Mutational analysis of a minibinder against a Strongyloidea polyprenyl synthetase

The target was polyprenyl synthetase from Strongyloidea, possibly a single domain of it.

Target sequence: MGQMAMLVSDRLDNHSILRHIAYQIGFLFQSQDDVLDVFGDPKVTGKVGTDIQDGKCTWPSVRSVQKLHGTPELDDFKAGGPDIFEPSHYGEADPESVSRIKKLMHQLKLREEFANFEKRYSDKAGVKADIDRLPERLSTMRPVLHEAVDNLIDRKK

Starting binder: DRFRRLYDFFERRFARRLRNGDDDEELPELRPLLLEFIDEIQRYAYEFKSKYSGKELREIIEEAQ

Here is the predicted structure of the unmutated complex.
Amino acid sequence: MGQMAMLVSDRLDNHSILRHIAYQIGFLFQSQDDVLDVFGDPKVTGKVGTDIQDGKCTWPSVRSVQKLHGTPELDDFKAGGPDIFEPSHYGEADPESVSRIKKLMHQLKLREEFANFEKRYSDKAGVKADIDRLPERLSTMRPVLHEAVDNLIDRKK
Amino acid sequence: DRFRRLYDFFERRFARRLRNGDDDEELPELRPLLLEFIDEIQRYAYEFKSKYSGKELREIIEEAQ
Repeated sequence: MGQMAMLVSDRLDNHSILRHIAYQIGFLFQSQDDVLDVFGDPKVTGKVGTDIQDGKCTWPSVRSVQKLHGTPELDDFKAGGPDIFEPSHYGEADPESVSRIKKLMHQLKLREEFANFEKRYSDKAGVKADIDRLPERLSTMRPVLHEAVDNLIDRKK
Repeated sequence: DRFRRLYDFFERRFARRLRNGDDDEELPELRPLLLEFIDEIQRYAYEFKSKYSGKELREIIEEAQ
């Protein structure tokens, strides 16, 4: 088998399990950024987050809406439309609205929920299990990917 | 920036595996696959960042009621 044929056969398209692992890591990576934007210390992260002010649909906002199902506090997340008279607090730039949203997210224990979510991703039933199932040809990638996942979970910035 | 740190992490571990020698004859051939893998992680993270617009949060709110 020539070198050219080898390169074609080793494309990512031929390794569905590896693409699945990339999907899981991408989701975790972006969810961590979302959590740090809301709960991160600006002195550590190097920036002040604006996802709440910008009304972005993020892991914290989606989980808040899901946990607030059937409660009056869900109204804090309703975006104002052209004909909506009732104030919303999510997506508003004023400091009191931002503080109210952060206080609500804290009361919902989202930091604790995310820490548990991260642990499940590192557990036997999560992304590490999929890494352990990599076929023998990719076995040299297993320890590198395990370390990558561990590095993502310990991230503070 | 954050994907540069992930890329640097993979490169350091890849170089370590080459230095340690065992069954590493295939590592240079796997490097293009690792680069594609990093690009795919980046693509999925971007998709998640853009997946939920303000319109999509409103849809989720409607389902929660």

All structures and binding outcomes here were predicted by modelling, and none was measured.

The first trial made D24E in a binder loop and L30Q and F37H in helix 2. Their original contacts were unknown, because the starting design had no reliable placement on the target. In the presence of these mutations, predicted binding appeared diminished. The variant was also unplaced, leaving the decline unexplained, and the starting design remained the template, the best design so far.

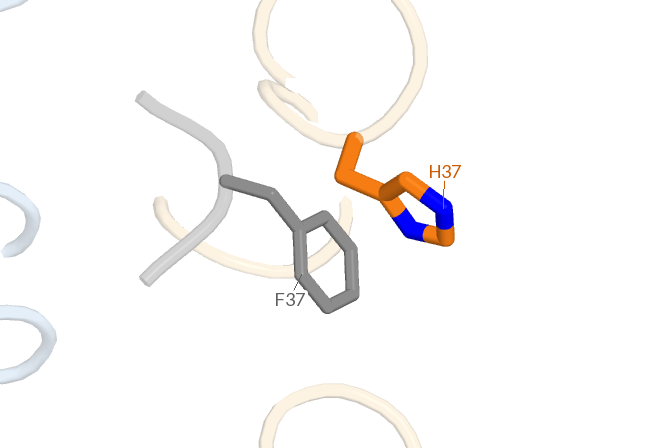
F37H, with the old binder overlaid on the new pose and no target residue near enough to draw; close-ups show old side chains gray, new ones orange and target residues blue. In every panel, a dashed line is a polar contact in that particular model; some don't hold up in repeat predictions, and the text doesn't count them.

The second trial paired F37G with L57I in helix 3, again without known contacts. In this variant, predicted recognition of the target was poorer. Its position stayed uncertain, although glycine may have weakened helix 2.

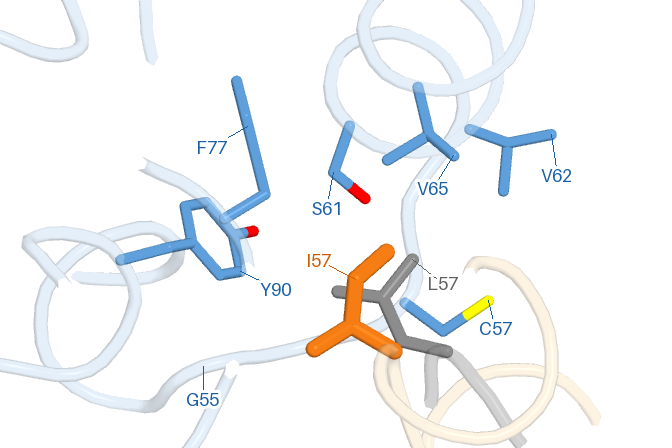
L57I with target C57, S61, V62 and V65.

The third trial applied E26S and I41M to helix 2 of the same unplaced template. The predicted outcome for engagement of the target was essentially no change. No dependable pose emerged, and neither mutation was kept.

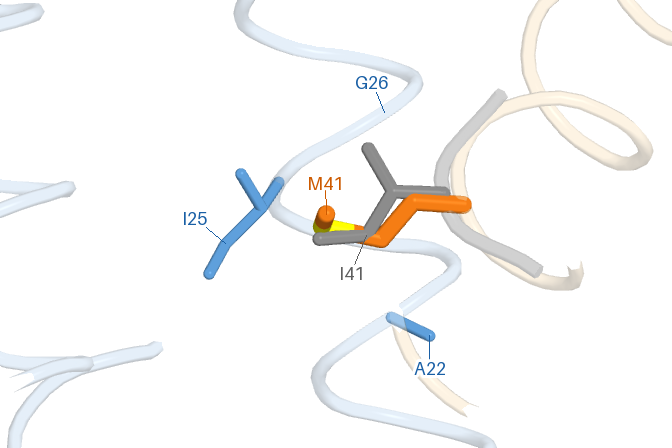
I41M with target A22, I25 and G26.

The fourth trial combined E36Q and K49R in helix 2 with I61M in helix 3, all at positions without established partners. As a result, a large amount of predicted affinity was gained, and the variant became the template. It now had a credible pose, with M61 against target F27, W59, V62 and R63. R49 lay on target Q30, close to the like-charged K56, while Q36 made no consistent contact. Flexible methionine plausibly suited this largely hydrophobic patch, but its contribution was not isolated.

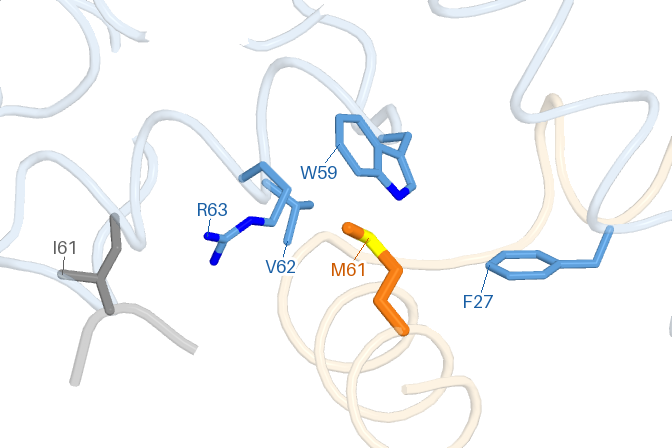
I61M with target F27, W59, V62 and R63, the old binder overlaid on the new pose.

The fifth trial made R2A, E26D and E62M. R2, in helix 1, had formed a salt bridge with target D33 and hydrogen bonds to Q32 and the F29 backbone; the two glutamates had only grazed the target. Introducing these mutations sharply lowered predicted affinity. A2 retained only packing on target F29, so loss of the polar network probably outweighed the few contacts gained elsewhere.

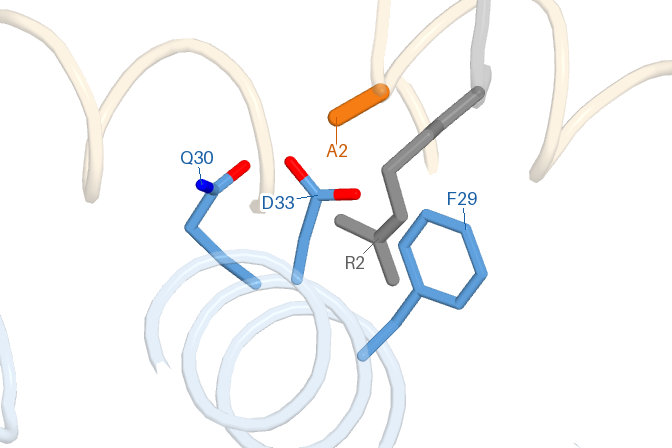
R2A with target F29, Q30 and D33, the old binder overlaid on the new pose.

The sixth trial made R13E, L34F and F48Y. R13 had paired with target E147, L34 had touched target M141, and F48 had covered target Y23, G26, F27 and Q30. With these mutations present, modelled binding appeared diminished. F34 kept its partner, and Y48 hydrogen-bonded to target D34 but left Y23 and G26. E13 turned a salt bridge into a meeting of like charges, a likely penalty.

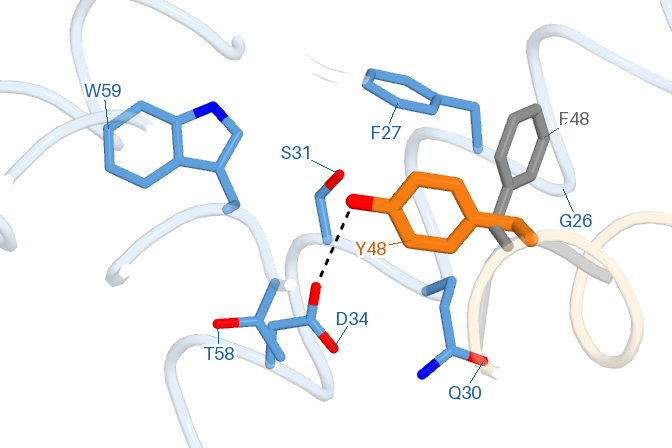
F48Y with target G26, F27, Q30 and D34.

The seventh trial comprised L33A, Y52R, E62Y and A64L. L33 had rested on target H15 and L18, and A64 on target F27, F117 and Y121, whereas Y52 and E62 were peripheral. In this variant, predicted recognition was much poorer. A33 lost its contacts and L64 kept only target Y121, suggesting that alanine was too short at the first site and leucine too bulky at the second.

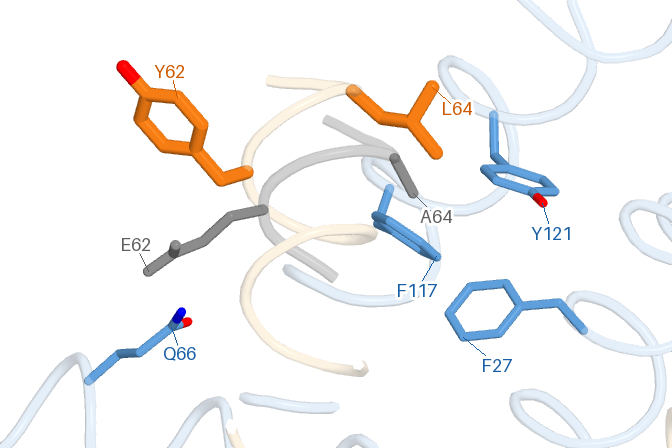
A64L and E62Y with target F27, Q66, F117 and Y121.

The eighth trial made E40W, A45V, R49F and I60N. E40 had brushed target R19 and A22, while A45, R49 and I60 had met target G26, Q30 and F27, respectively. The computed outcome for engagement was a large loss, and the pose became unreliable. Valine may have crowded the close approach to the target's glycine, and asparagine offered its F27 little hydrophobic surface.

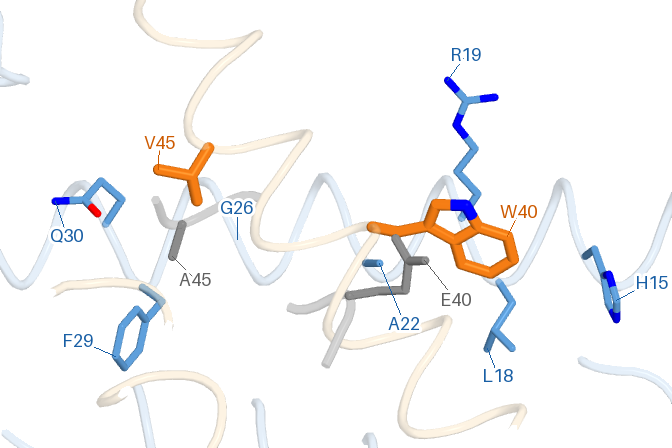
E40W and A45V with target R19, A22 and G26.

The ninth trial made L6F, F48L, R49N and I60Y. L6 had touched target F29, and the other three had lined the target stretch from Y23 to Q30. As a result of these mutations, much predicted affinity was lost. F6 shifted to target I25, A148 and L152, L48 kept only F27 and Q30, N49 stayed on Q30, and Y60 disengaged. Binder R2 also lost its backbone hydrogen bond, so the damage was probably distributed.

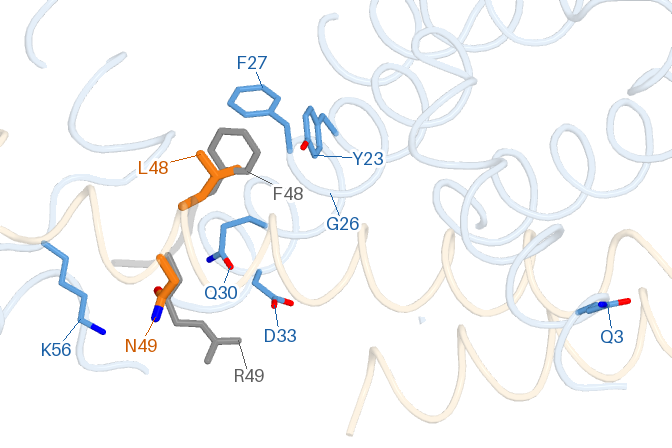
F48L and R49N with target Y23, G26, F27 and Q30.

The tenth trial made E47Q, G54L, M61V and A64E. E47 had lacked a stable partner and G54 had skimmed target C57 and V62, while M61 and A64 had packed around target F27. Introducing this set greatly lowered predicted affinity. Neither V61 nor E64 held a contact, and L54 only grazed target G55. A shortened side chain and a charge facing aromatic rings probably displaced helix 3.

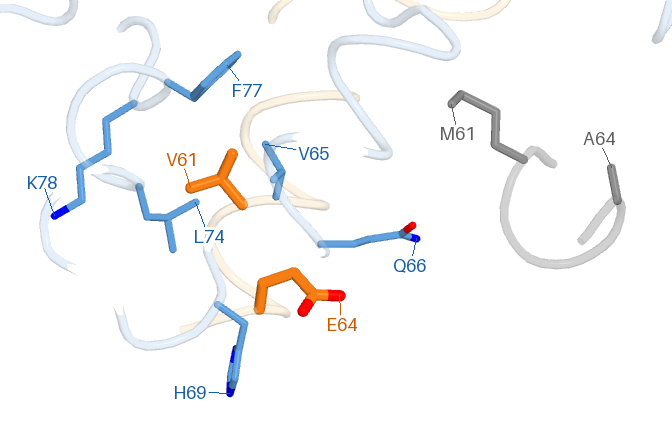
M61V and A64E with target V65, Q66, H69 and F77, the old binder overlaid on the new pose.

The eleventh trial made F3V, F9Y, L57F and I60T. On the target, F3 had touched F29; F9 had touched E147, A148 and N151; L57 had touched T58 and V62; and I60 had touched F27. In their presence, modelled binding appeared greatly diminished. No trustworthy pose remained, and with packing altered in two helices, the cause could not be assigned.

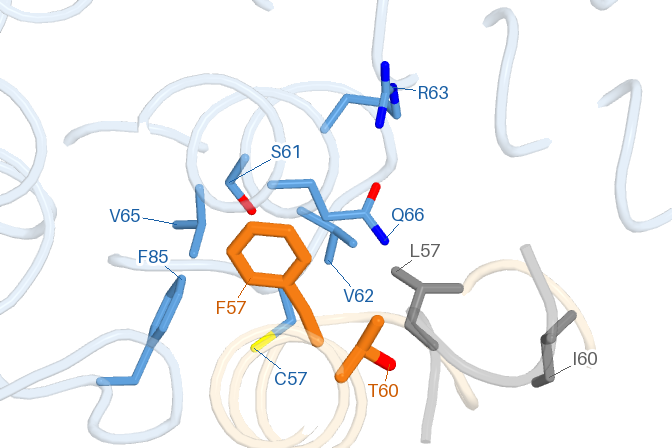
L57F and I60T with target C57, S61, V62 and R63, the variant overlaid on the earlier pose.

The twelfth trial made R17F, Y52I and M61W. R17 had lain on target P143 and V144, Y52 had brushed target C57, and M61 had occupied the patch by target W59. In this variant, predicted recognition was far poorer. The placement became uncertain, perhaps because rigid tryptophan could not fit where methionine had.

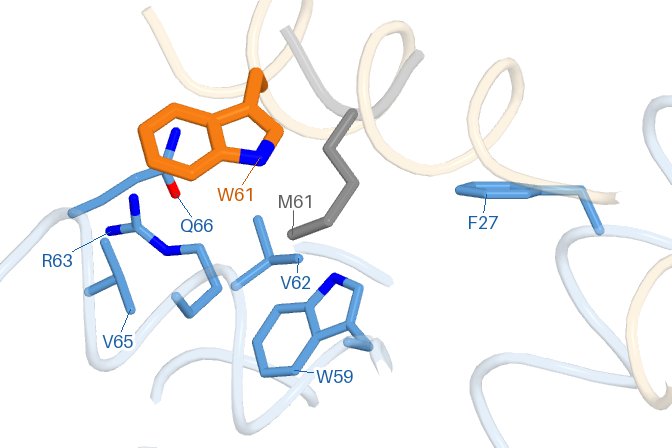
M61W with target F27, W59, V62 and R63.

The thirteenth trial combined F37V and Y52M with the reversions R49K and M61I. F37 had spanned target L18, I21, A22 and L145, and the others had their earlier contacts near target C57, Q30 and W59. The predicted outcome for engagement was a large loss. V37 reached only target L18, and I61 only W59 and V62, while K49 and M52 behaved like their predecessors. Poorer filling of two hydrophobic sites was the likely cause.

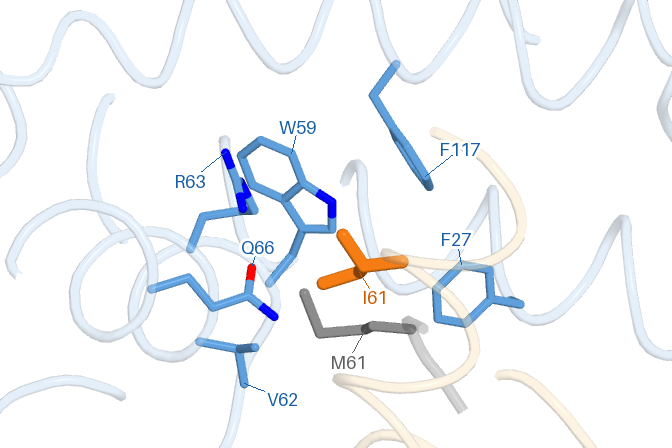
M61I with target F27, W59, V62 and R63.

The fourteenth trial paired R49Q with I60F, replacing residues that had touched target Q30 and F27, respectively. As a result, predicted affinity fell steeply, and the pose was no longer dependable. Removing a positive charge near target K56 had evidently not sufficed; arginine's reach or isoleucine's shape may have mattered more.

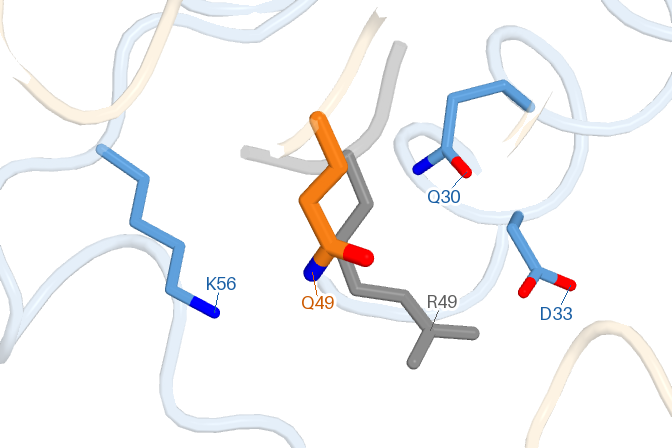
R49Q with target Q30, D33 and K56.

The fifteenth trial made F3M and Y44T. F3 had rested on target F29, and Y44, in helix 2, on target A22 and Y23. Introducing the pair raised predicted affinity, and the variant became the template. M3 retained target F29, T44 met Y23 and G26, and binder E40 gained a salt bridge to target R19, although binder F48 left G26. Removing tyrosine's bulk may have let helix 2 settle better.

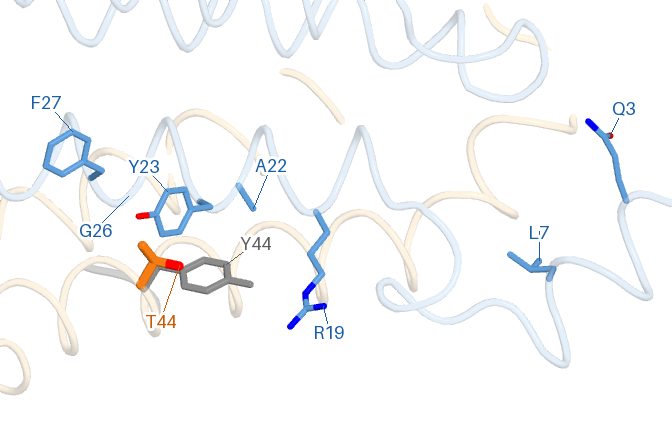
Y44T with target R19, A22, Y23 and G26.

The sixteenth trial made Y7R, E29R, T44M and G54F. Y7 and E29 had no persistent partners, T44 had touched target Y23 and G26, and G54 had skimmed target C57 and V62. In the presence of these mutations, predicted binding appeared enhanced, and all were kept. F54 packed on target C57, V62, V65 and F85, while both arginines stayed free and M44 retained Y23. Binder F48 regained target G26, but the E40 salt bridge disappeared. The added aromatic packing was the likeliest benefit, though it was not tested alone.

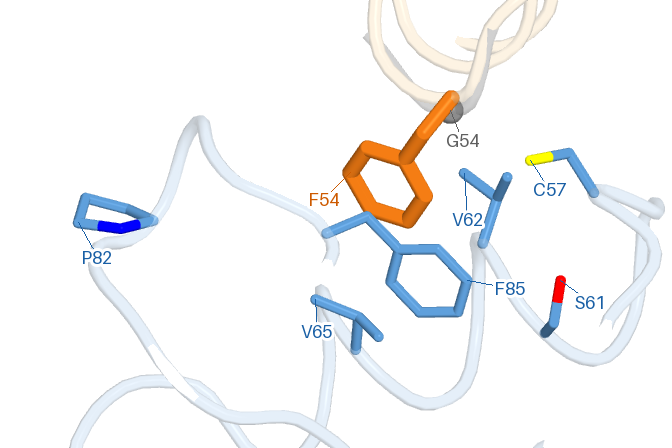
G54F with target C57, V62, V65 and F85.

This variant was the best overall, with a confidently modelled interface and far better predicted binding than the start. It carried F3M, Y7R, E29R, E36Q, Y44M, K49R, G54F and I61M.

Final binder: DRMRRLRDFFERRFARRLRNGDDDEELPRLRPLLLQFIDEIQRMAYEFRSKYSFKELREIMEEAQ

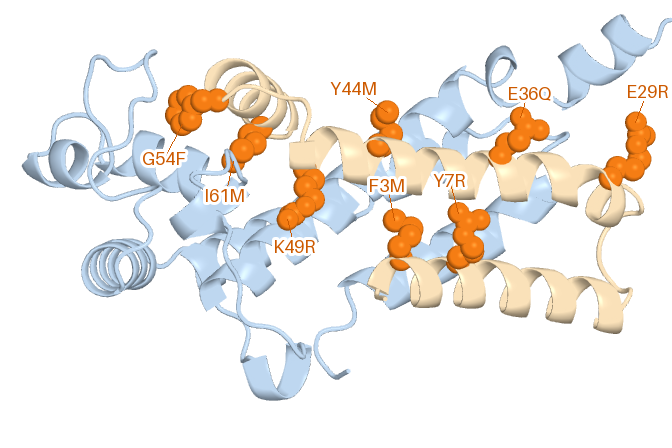
The final complex, with the target pale blue, the binder pale orange and side chains differing from the start as orange spheres.

The predictions favored a broad hydrophobic interface supported by a few charge pairs, although every mutation was tested alongside others. In helix 1, they favored arginines at 2 and 13, opposite target D33 and E147, and nonpolar residues at 3 and 6 against target F29. In helix 2, they favored L33 by target L18, F37 across target L18, I21 and A22, F48 over target Y23 to Q30, and R49 on target Q30. Position 44 accepted side chains less bulky than tyrosine. In helix 3, they favored F54 by target V65 and F85, I60 on target F27, flexible M61 by target W59 and V62, and small A64 against target F117 and Y121. They disfavored removing or reversing the paired charges, shrinking 33, 37 or 48, replacing R49 or I60, placing branched or bulky residues at 61, and adding size or charge at 64.